# Nanobody mutations against a CRM domain-containing protein

The target is a CRM domain-containing protein from the Terrabacteria group, and the sequence used here may be a single domain of it. Its binding site combines helical surfaces with neighboring loops.

Target sequence: MLTTKQKCELRSLAQTIKPVFQIGKEGITENMARDILAYLNKNELMKISILQNCSLTKEEATSELEALDITVVQKIGRQLVCYKQSDNAKKPIIFEK

Starting nanobody (VHH) sequence: QVQLVESGGGVVQPGRSLRLSCAASGFASGLFAMGWYRQAPGKQRELVASIKIVTGDTNYADSVKGRFTISRDNSKNTMYLQMNSLKPEDTAVYYCAKGKSLGDGDPKYWGQGTQVTVSS

Computed backbone of the complex, before any changes:
Amino acid sequence: MLTTKQKCELRSLAQTIKPVFQIGKEGITENMARDILAYLNKNELMKISILQNCSLTKEEATSELEALDITVVQKIGRQLVCYKQSDNAKKPIIFEK
Amino acid sequence: QVQLVESGGGVVQPGRSLRLSCAASGFASGLFAMGWYRQAPGKQRELVASIKIVTGDTNYADSVKGRFTISRDNSKNTMYLQMNSLKPEDTAVYYCAKGKSLGDGDPKYWGQGTQVTVSS
């Protein structure tokens, strides 16, 4: 469970990140979910955007990502900041004391 | 919408095997758990086996561990339940199910069910 301080640290790190996935009219497909989990396994932190042709609300998309054990730490406009701890990360995120 | 169609049920003698299939079609966002439930006459429906489609993680009811194996062919969008060493207490209608998660929540989609009868 992430603390409030840890969520703030993740949001700060995410300010410079561009979205790497776009959720379109088909929502979060099996293939996209597989690619998302592979990306987070290496990077732990990402942004994903919800395109205008997508019928999912931010809340629905968050629920679907949470079912994959992904934490949504911020919702900004049509973007979600997502985190998943990984023992295989290239540059593991280290939280302050 | 998602449609689930079971096949492979039948009548078999104790100790024999059956393989159930569940063909899935249609689209719905974020439904990454599939599995098999069963319901014997007069009993509540119970989760038998589940698979997380994306990770491949499986889970089994204690009563079937070591005898049943769940698997999925992603290219055919088809899930299987291999049932070995069948016992009379395995007699039930078996249902394919799909949802966000199984076990701790209700599946969103169900198949029609296929009868498995294990008797001498």
């Amino acid at each position: 469970m992430l603390t409030t301080k840890q969520k703030c640290e993740l949001r700060s790190l995410a300010q410079t990140i561009k979205p790497v996935f776009q959720i379109g009219k088909e929502g979060i497909t099996e293939n996209m979910a597989r690619d998302i989990l592979a990306y987070l396994n290496k990077n732990e932190l990402m942004k994903i955007s919800i395109l205008q042709n997508c019928s999912l609300t931010k809340e629905e998309a968050t629920s679907e990502l949470e079912a994959l054990d992904i934490t949504v730490v911020q919702k900004i406009g049509r973007q979600l900041v997502c985190y998943k701890q990984s023992d295989n990360a290239k540059k593991p995120i280290i939280f302050e004391k | 919408q998602v449609q689930l169609v079971e096949s492979g049920g039948g009548v078999v003698q104790p100790g024999r095997s059956l393989r159930l299939s569940c063909a899935a079609s249609g689209f719905a966002s974020g439904l990454f758990a599939m599995g098999w439930y069963r319901q014997a006459p007069g009993k509540q429906r119970e989760l038998v086996a589940s698979i997380k489609i994306v990770t491949g993680d499986t889970n089994y009811a204690d009563s079937v561990k070591g005898r049943f194996t769940i698997s999925r062919d992603n290219s055919k969008n088809t899930m299987y339940l291999q049932m070995n060493s069948l016992k009379p207490e395995d007699t039930a209608v078996y249902y394919c199910a799909k949802g966000k998660s199984l076990g701790d929540g209700d599946p969103k989609y169900w198949g029609q069910g296929t009868q498995v009868t294990v008797s001498s």

The target's helices contribute E30, A33, R34, L37, S63, E64, A67 and L68 to the site, and its loops add E26, G27, I28, T29, L56 and D69. Numbering is sequential along each chain and follows no antibody scheme. All complexes here are computer models, and all outcomes are predictions drawn from them rather than measurements.

Each round mutates the binder and compares the result with the template, meaning the best design so far. The starting nanobody is the first template. It reaches the site with all three binding loops (CDR1, CDR2 and CDR3), while its framework residue R72 forms a salt bridge with target E30.

## CDR1 and the neighboring loops

Round 1. Binder G30 shares a backbone hydrogen bond with target I28, F32 rests against target I28, T29, E30, A33 and L68, and K52 in CDR2 grazes target D69. What does G30D+F32I+K52G do?

Prediction: The variant scores far below the template, with no reliable placement on the target. Losing glycine's flexibility or the aromatic ring could unsettle CDR1, but the three effects cannot be separated.

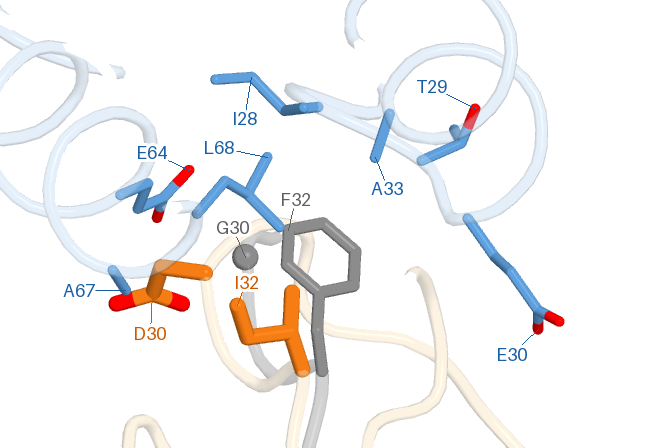
F32I and G30D are overlaid on the template's pose near target I28, A33 and L68, with old side chains gray, new ones orange and target residues blue. These views use one predicted model apiece and draw its polar contacts as dashes; the discussion ignores those that don't recur across predictions.

Round 2. Binder S29 lies against target G27 and L56 and hydrogen-bonds to E64 and the I28 backbone. T55 in CDR2 brushes target L37, while K100 in CDR3 hydrogen-bonds to target S63 and touches A67. How does S29L+T55V+K100Y fare?

Prediction: Predicted binding is greatly reduced, and no convincing complex emerges. Leucine cannot make serine's side-chain hydrogen bonds, which is one possible cause among the three changes.

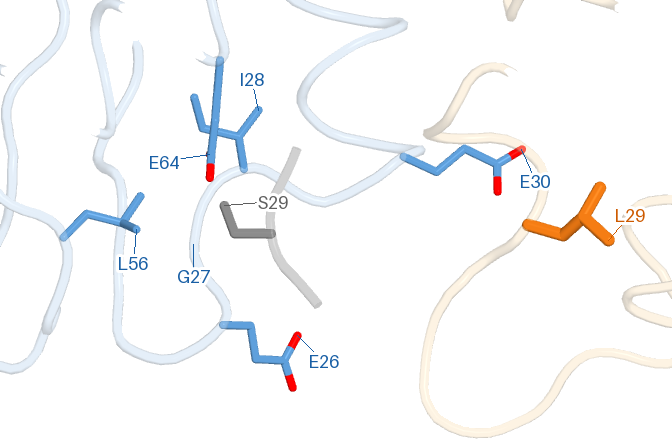
S29L is overlaid on the template's pose beside target G27, I28, L56 and E64.

Round 3. What happens when S29W alone replaces the serine that bonds to target I28 and E64?

Prediction: The design ranks far worse and has no dependable bound position. Tryptophan is probably too bulky for the space by target G27 and L56, and it lacks serine's hydroxyl.

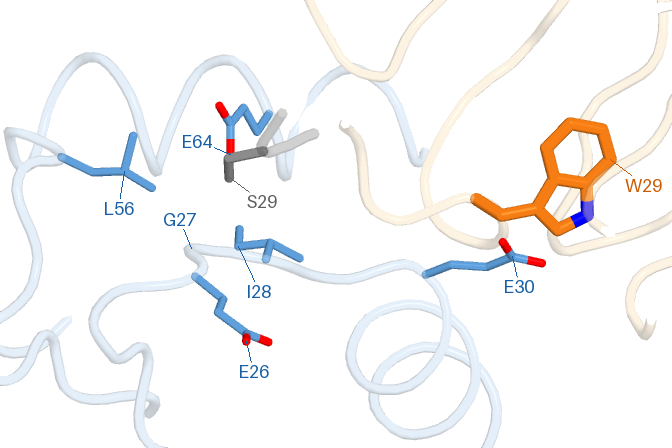
S29W is overlaid on the template's pose near target G27, I28, L56 and E64.

Round 4. G30Y+F32K+T55P alters the glycine bonded to target I28, the ring against target A33 and L68, and the threonine near target L37. Where does it rank?

Prediction: It falls far below the template, and its contacts cannot be assigned. A charge on a nonpolar patch, bulk in place of glycine and proline's backbone restriction could each contribute.

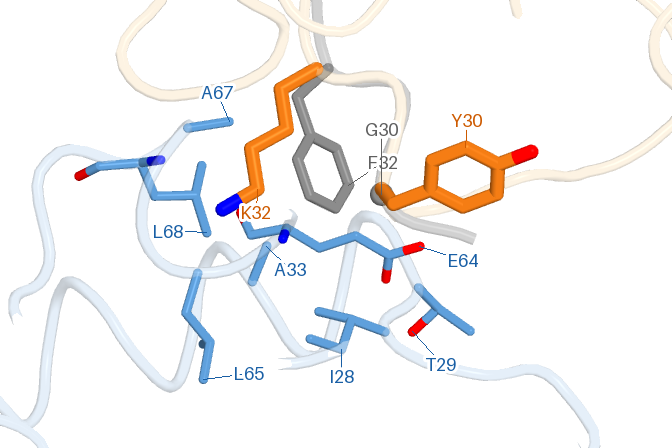
F32K and G30Y are overlaid on the template's pose by target I28, A33 and L68.

## CDR2 and the helix around target R34

Round 5. Binder I53 contacts target E30, V54 sits against target A33 and R34, and S101 in CDR3 has no consistent partner. What follows from I53L+V54A+S101N?

Prediction: Predicted affinity is higher, and this variant becomes the template. L53 keeps the contact with target E30 and adds a backbone hydrogen bond to R34. A54 retains both of valine's partners, and N101 just reaches target A67. Binder F32 also shifts, trading target T29 and E30 for E64. The reshaped CDR2 may settle more comfortably on the helix, though this round credits no single mutation.

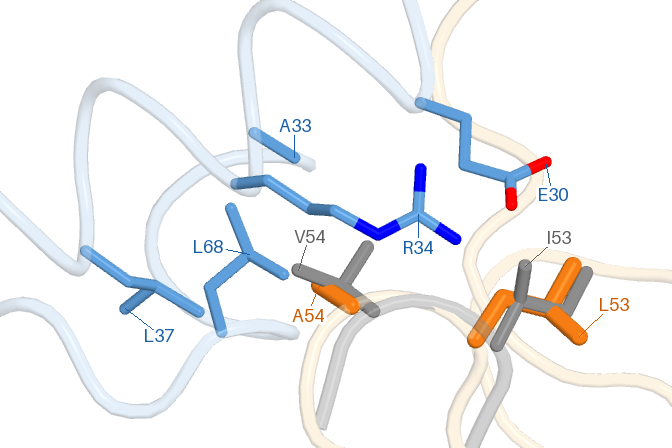
V54A and I53L appear with target E30, A33 and R34.

## Along the CDR1 contact surface

Round 6. Binder F32 now nestles among target I28, A33, E64 and L68. How does F32R compare?

Prediction: It is predicted to be strongly deleterious, leaving no trustworthy complex. Arginine could in principle pair with target E64, but the other neighbors are nonpolar and probably accommodate a charge poorly.

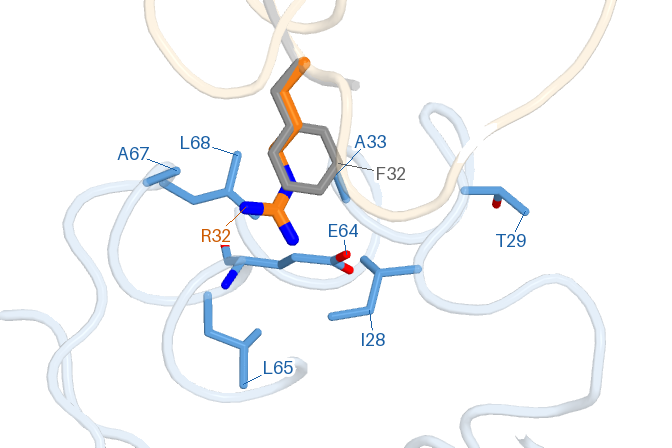
F32R is overlaid on the template's pose among target I28, A33, E64 and L68.

Round 7. Binder F27 leans on target loop residues E26 and T29. What is the effect of F27H?

Prediction: Predicted binding is improved, so H27 joins the template. Histidine keeps both contacts and adds a hydrogen bond to the backbone of target E26. A compact ring with polar nitrogens seems well suited to this polar loop.

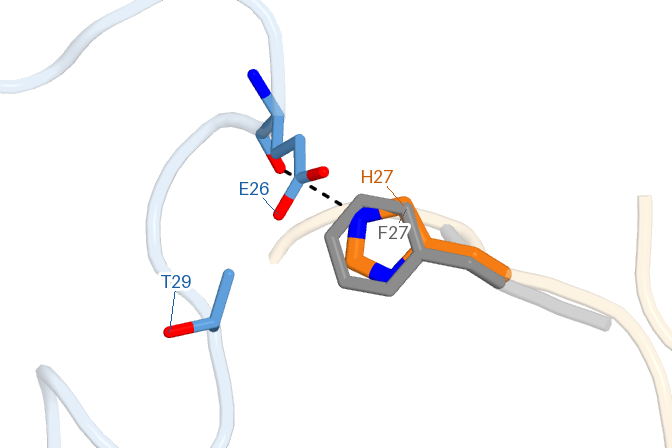
F27H is shown beside target E26 and T29.

Round 8. F32I puts a branched nonpolar side chain where the ring meets target I28, A33, E64 and L68. How does it score on its own?

Prediction: It scores far below the template, with no credible binding arrangement. Nonpolar character alone appears insufficient, suggesting that the ring's size and flat shape matter.

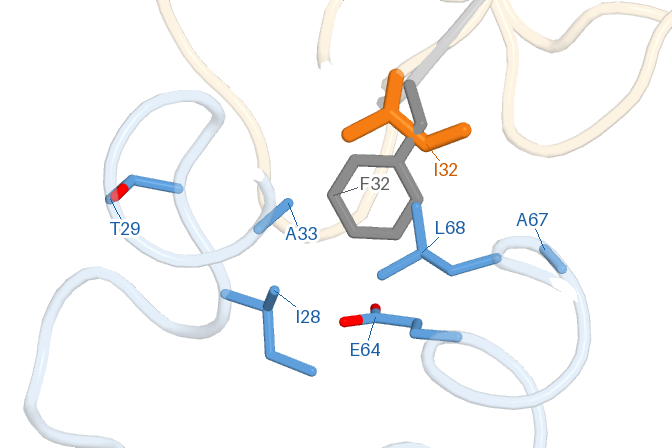
F32I is shown with target I28, A33, E64 and L68.

Round 9. Binder S29 bonds to target I28 and E64, F32 covers the patch around target A33 and L68, and L53 meets target E30 and R34. What does S29W+F32L+L53H yield?

Prediction: Predicted affinity is much lower, and the binder's placement is uncertain. S29W had a similar effect alone, so this says little about the other two mutations.

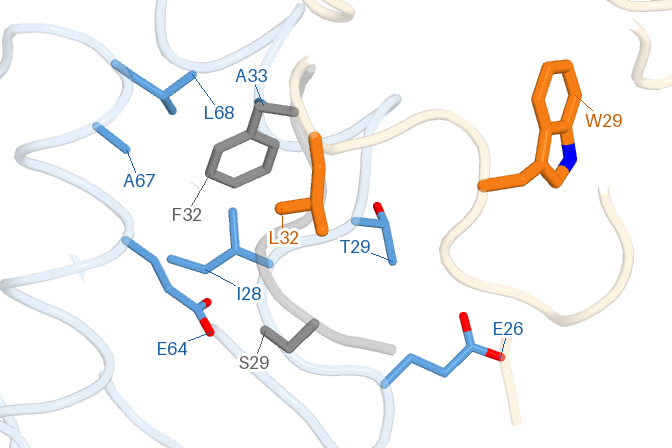
F32L and S29W are overlaid on the template's pose near target I28, A33, E64 and L68.

Round 10. Binder H27 engages target E26 and T29, S29 bonds to target I28 and E64, and L53 contacts target E30 and R34. How does H27R+S29R+L53H, which adds positive charge near these glutamates, perform?

Prediction: It ranks far worse, without a well-defined interface. Crowding at binder position 29 may outweigh any charge attraction, although the other changes could share responsibility.

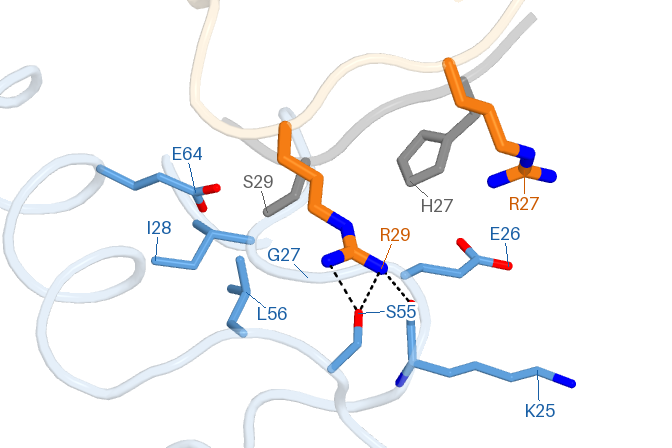
S29R and H27R appear near target E26, I28, L56 and E64.

## CDR2, CDR3 and the target helices

Round 11. In the current template, the G30 backbone bonds to target I28 and E64, and A54 touches target A33. Binder K100 bonds to target S63 while lying along E64 and A67. What comes of G30A+A54S+K100H?

Prediction: The combination is predicted to be highly deleterious, and no reliable contacts can be read. A methyl group might crowd the close backbone approach at binder position 30, serine might suit target A33 less, or histidine might lack lysine's reach.

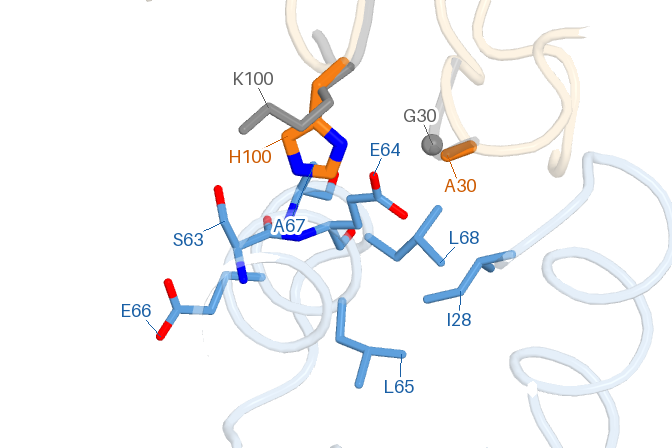
K100H and G30A are overlaid on the template's pose by target I28, S63, E64 and A67.

Round 12. Binder K52 makes only glancing contact with target D69. How does K52H affect the ranking?

Prediction: The variant ranks worse than the template. H52 skims target A67 and L68, binder K98 gains a salt bridge with target E30, and binder K100 loses contact with target E64. That loss, or the removal of a positive charge near target D69, may outweigh the new bridge.

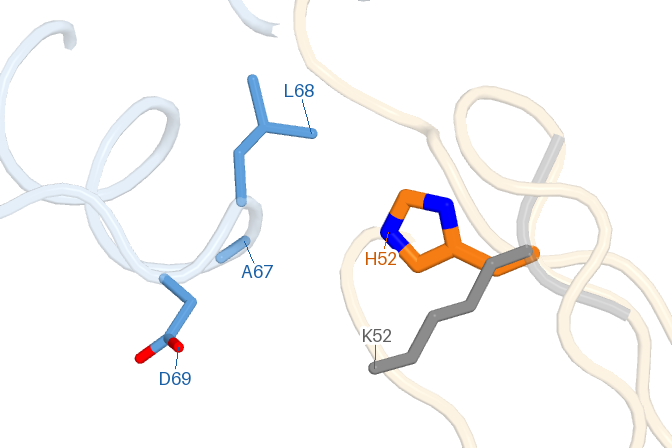
K52H is shown near target A67, L68 and D69.

Round 13. Binder L102 in CDR3 has no lasting contact with the target. What does L102F change?

Prediction: It is predicted to be beneficial and is carried into the template. F102 has no lasting contact either, but binder N101 now rests on target A67, while binder H27 loses target T29. An indirect effect on loop shape is possible, though the contacts do not clearly explain the gain.

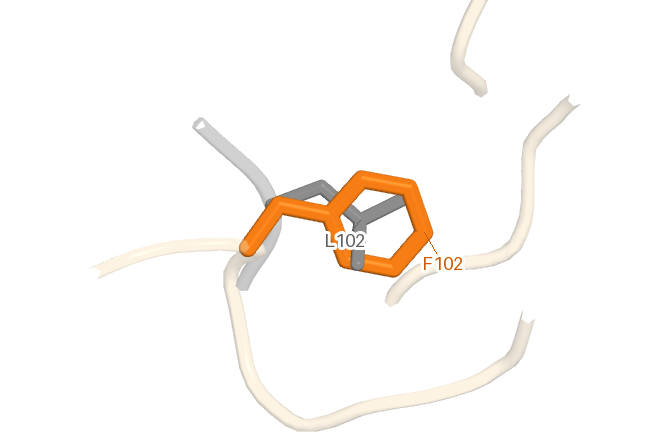
L102F is shown with no target residue near enough to draw.

Round 14. Binder L53 touches target E30 and makes a backbone hydrogen bond to R34. What happens when L53I restores the starting residue?

Prediction: Predicted binding is reduced, so leucine stays. I53 keeps both interactions, binder H27 regains target T29, and binder K98 forms a salt bridge with target E30. These contacts do not account for the decline. Isoleucine's branching next to the backbone may fit the loop less well.

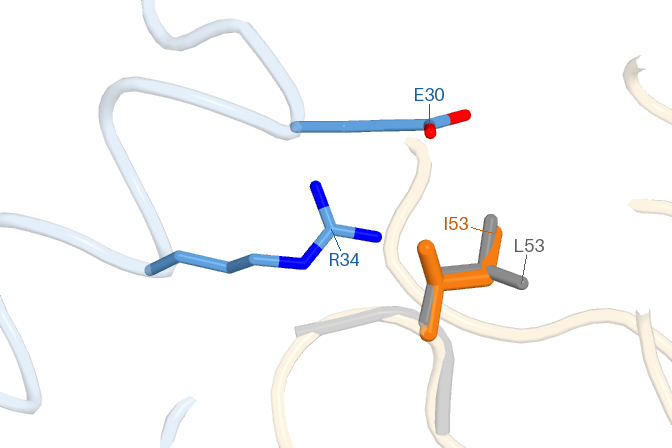
L53I appears beside target E30 and R34.

## CDR1 between the target's loops and helices

Round 15. Binder F32 still contacts target I28, A33, E64 and L68. How does F32R fare now that the template carries H27 and F102?

Prediction: It again scores far below the template and gives no dependable complex. The apparent preference for an uncharged ring persists despite the changes elsewhere.

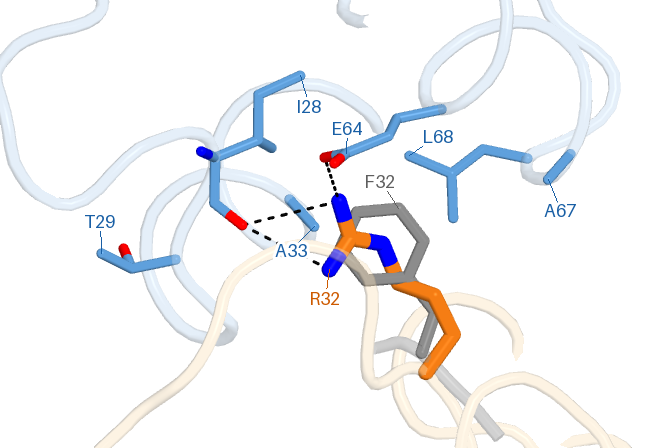
F32R is shown among target I28, A33, E64 and L68.

Round 16. Binder H27 bonds to target E26, F32 occupies the patch by target I28 and L68, and N101 rests on target A67. What is expected of H27K+F32V+N101M?

Prediction: Predicted affinity is far lower, with the bound arrangement unresolved. F32V is a plausible cause, since valine is even smaller than the isoleucine of round 8, but it is not tested alone.

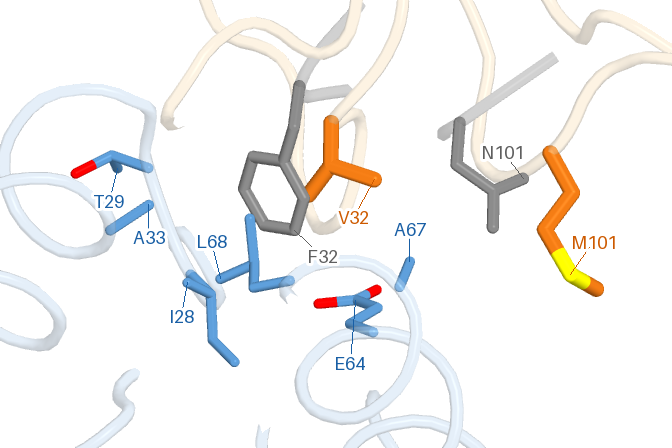
F32V and N101M appear with target I28, A33, A67 and L68.

Round 17. Binder H27 lies against target E26 and hydrogen-bonds to its backbone. How does H27W, with a larger nitrogen-bearing ring system, compare?

Prediction: It scores below the template. W27 preserves both interactions and also reaches target K25, but binder K100 loses its contacts with target E64 and A67. The added bulk may shift the nanobody at CDR3's expense.

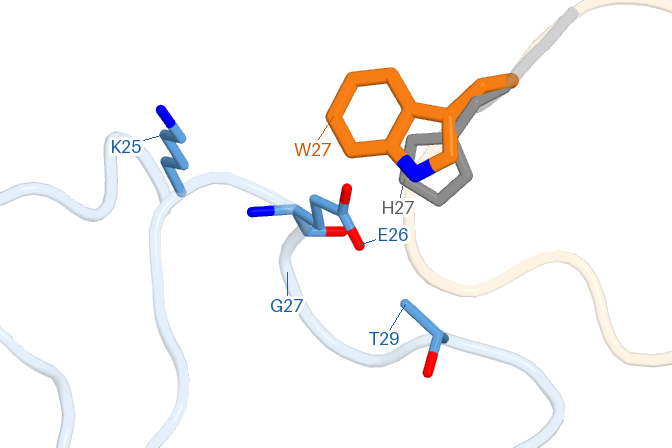
H27W is shown beside target K25, E26, G27 and T29.

Round 18. Binder S29 sits by target G27 and L56, bonding to I28 and E64. What results from S29Y, which carries a hydroxyl on an aromatic ring?

Prediction: Predicted binding is sharply reduced, and the binder cannot be placed with confidence. Tyrosine probably holds its hydroxyl too far out and, like tryptophan, overfills the space.

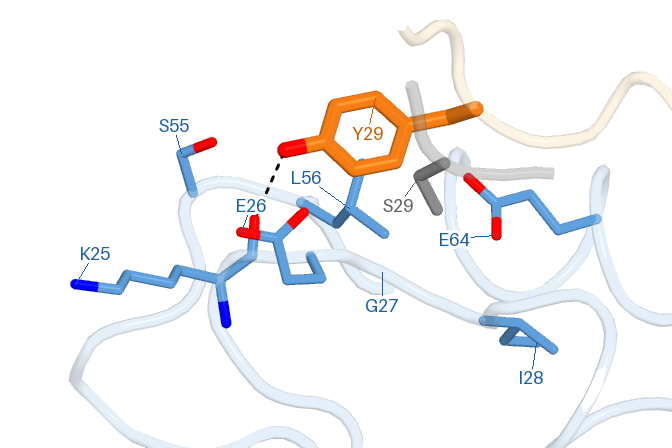
S29Y appears with target G27, I28, L56 and E64.

## The interface as a whole

The best design of the series is the template from round 13, which carries F27H+I53L+V54A+S101N+L102F. It ranks far better than the starting nanobody, and its interface is modelled with confidence.

Final sequence: QVQLVESGGGVVQPGRSLRLSCAASGHASGLFAMGWYRQAPGKQRELVASIKLATGDTNYADSVKGRFTISRDNSKNTMYLQMNSLKPEDTAVYYCAKGKNFGDGDPKYWGQGTQVTVSS

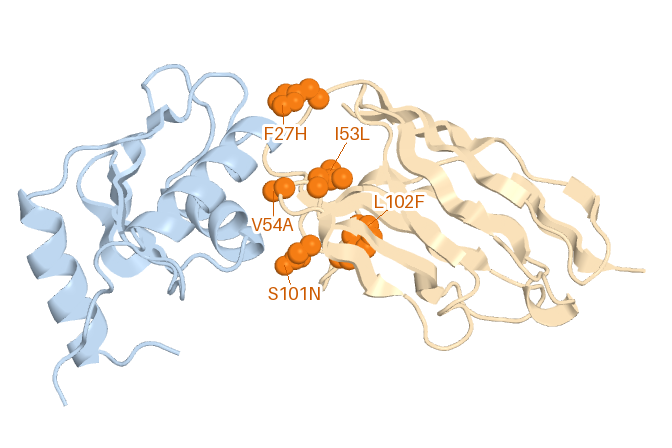
The whole final complex shows the target in pale blue and the binder in pale orange, with side chains that differ from the start as orange spheres.

The predictions favor a binder anchored by CDR1. Position 29 suits a small serine that hydrogen-bonds to target I28 and E64, and position 32 suits phenylalanine, spread across target I28, A33, E64 and L68. Glycine at 30 supplies backbone hydrogen bonds, although its replacements are tested only alongside other mutations. At 27, histidine bonds to the backbone of target E26 and ranks above both phenylalanine and tryptophan.

Around this core, the models prefer leucine to isoleucine at binder position 53, facing target E30 and R34, and lysine to histidine at 52. The best design keeps the R72 salt bridge to target E30 and the long K100 side chain along target S63, E64 and A67. Binder A54 and N101 belong to a favorable combination without being individually established, while F102 seems to help indirectly.

The changes to avoid, on these predictions, are bulky residues at binder position 29 and charged or smaller aliphatic residues at 32. Extra contacts also deserve caution, because variants that gain a salt bridge to target E30 or reach target K25 still rank below their templates.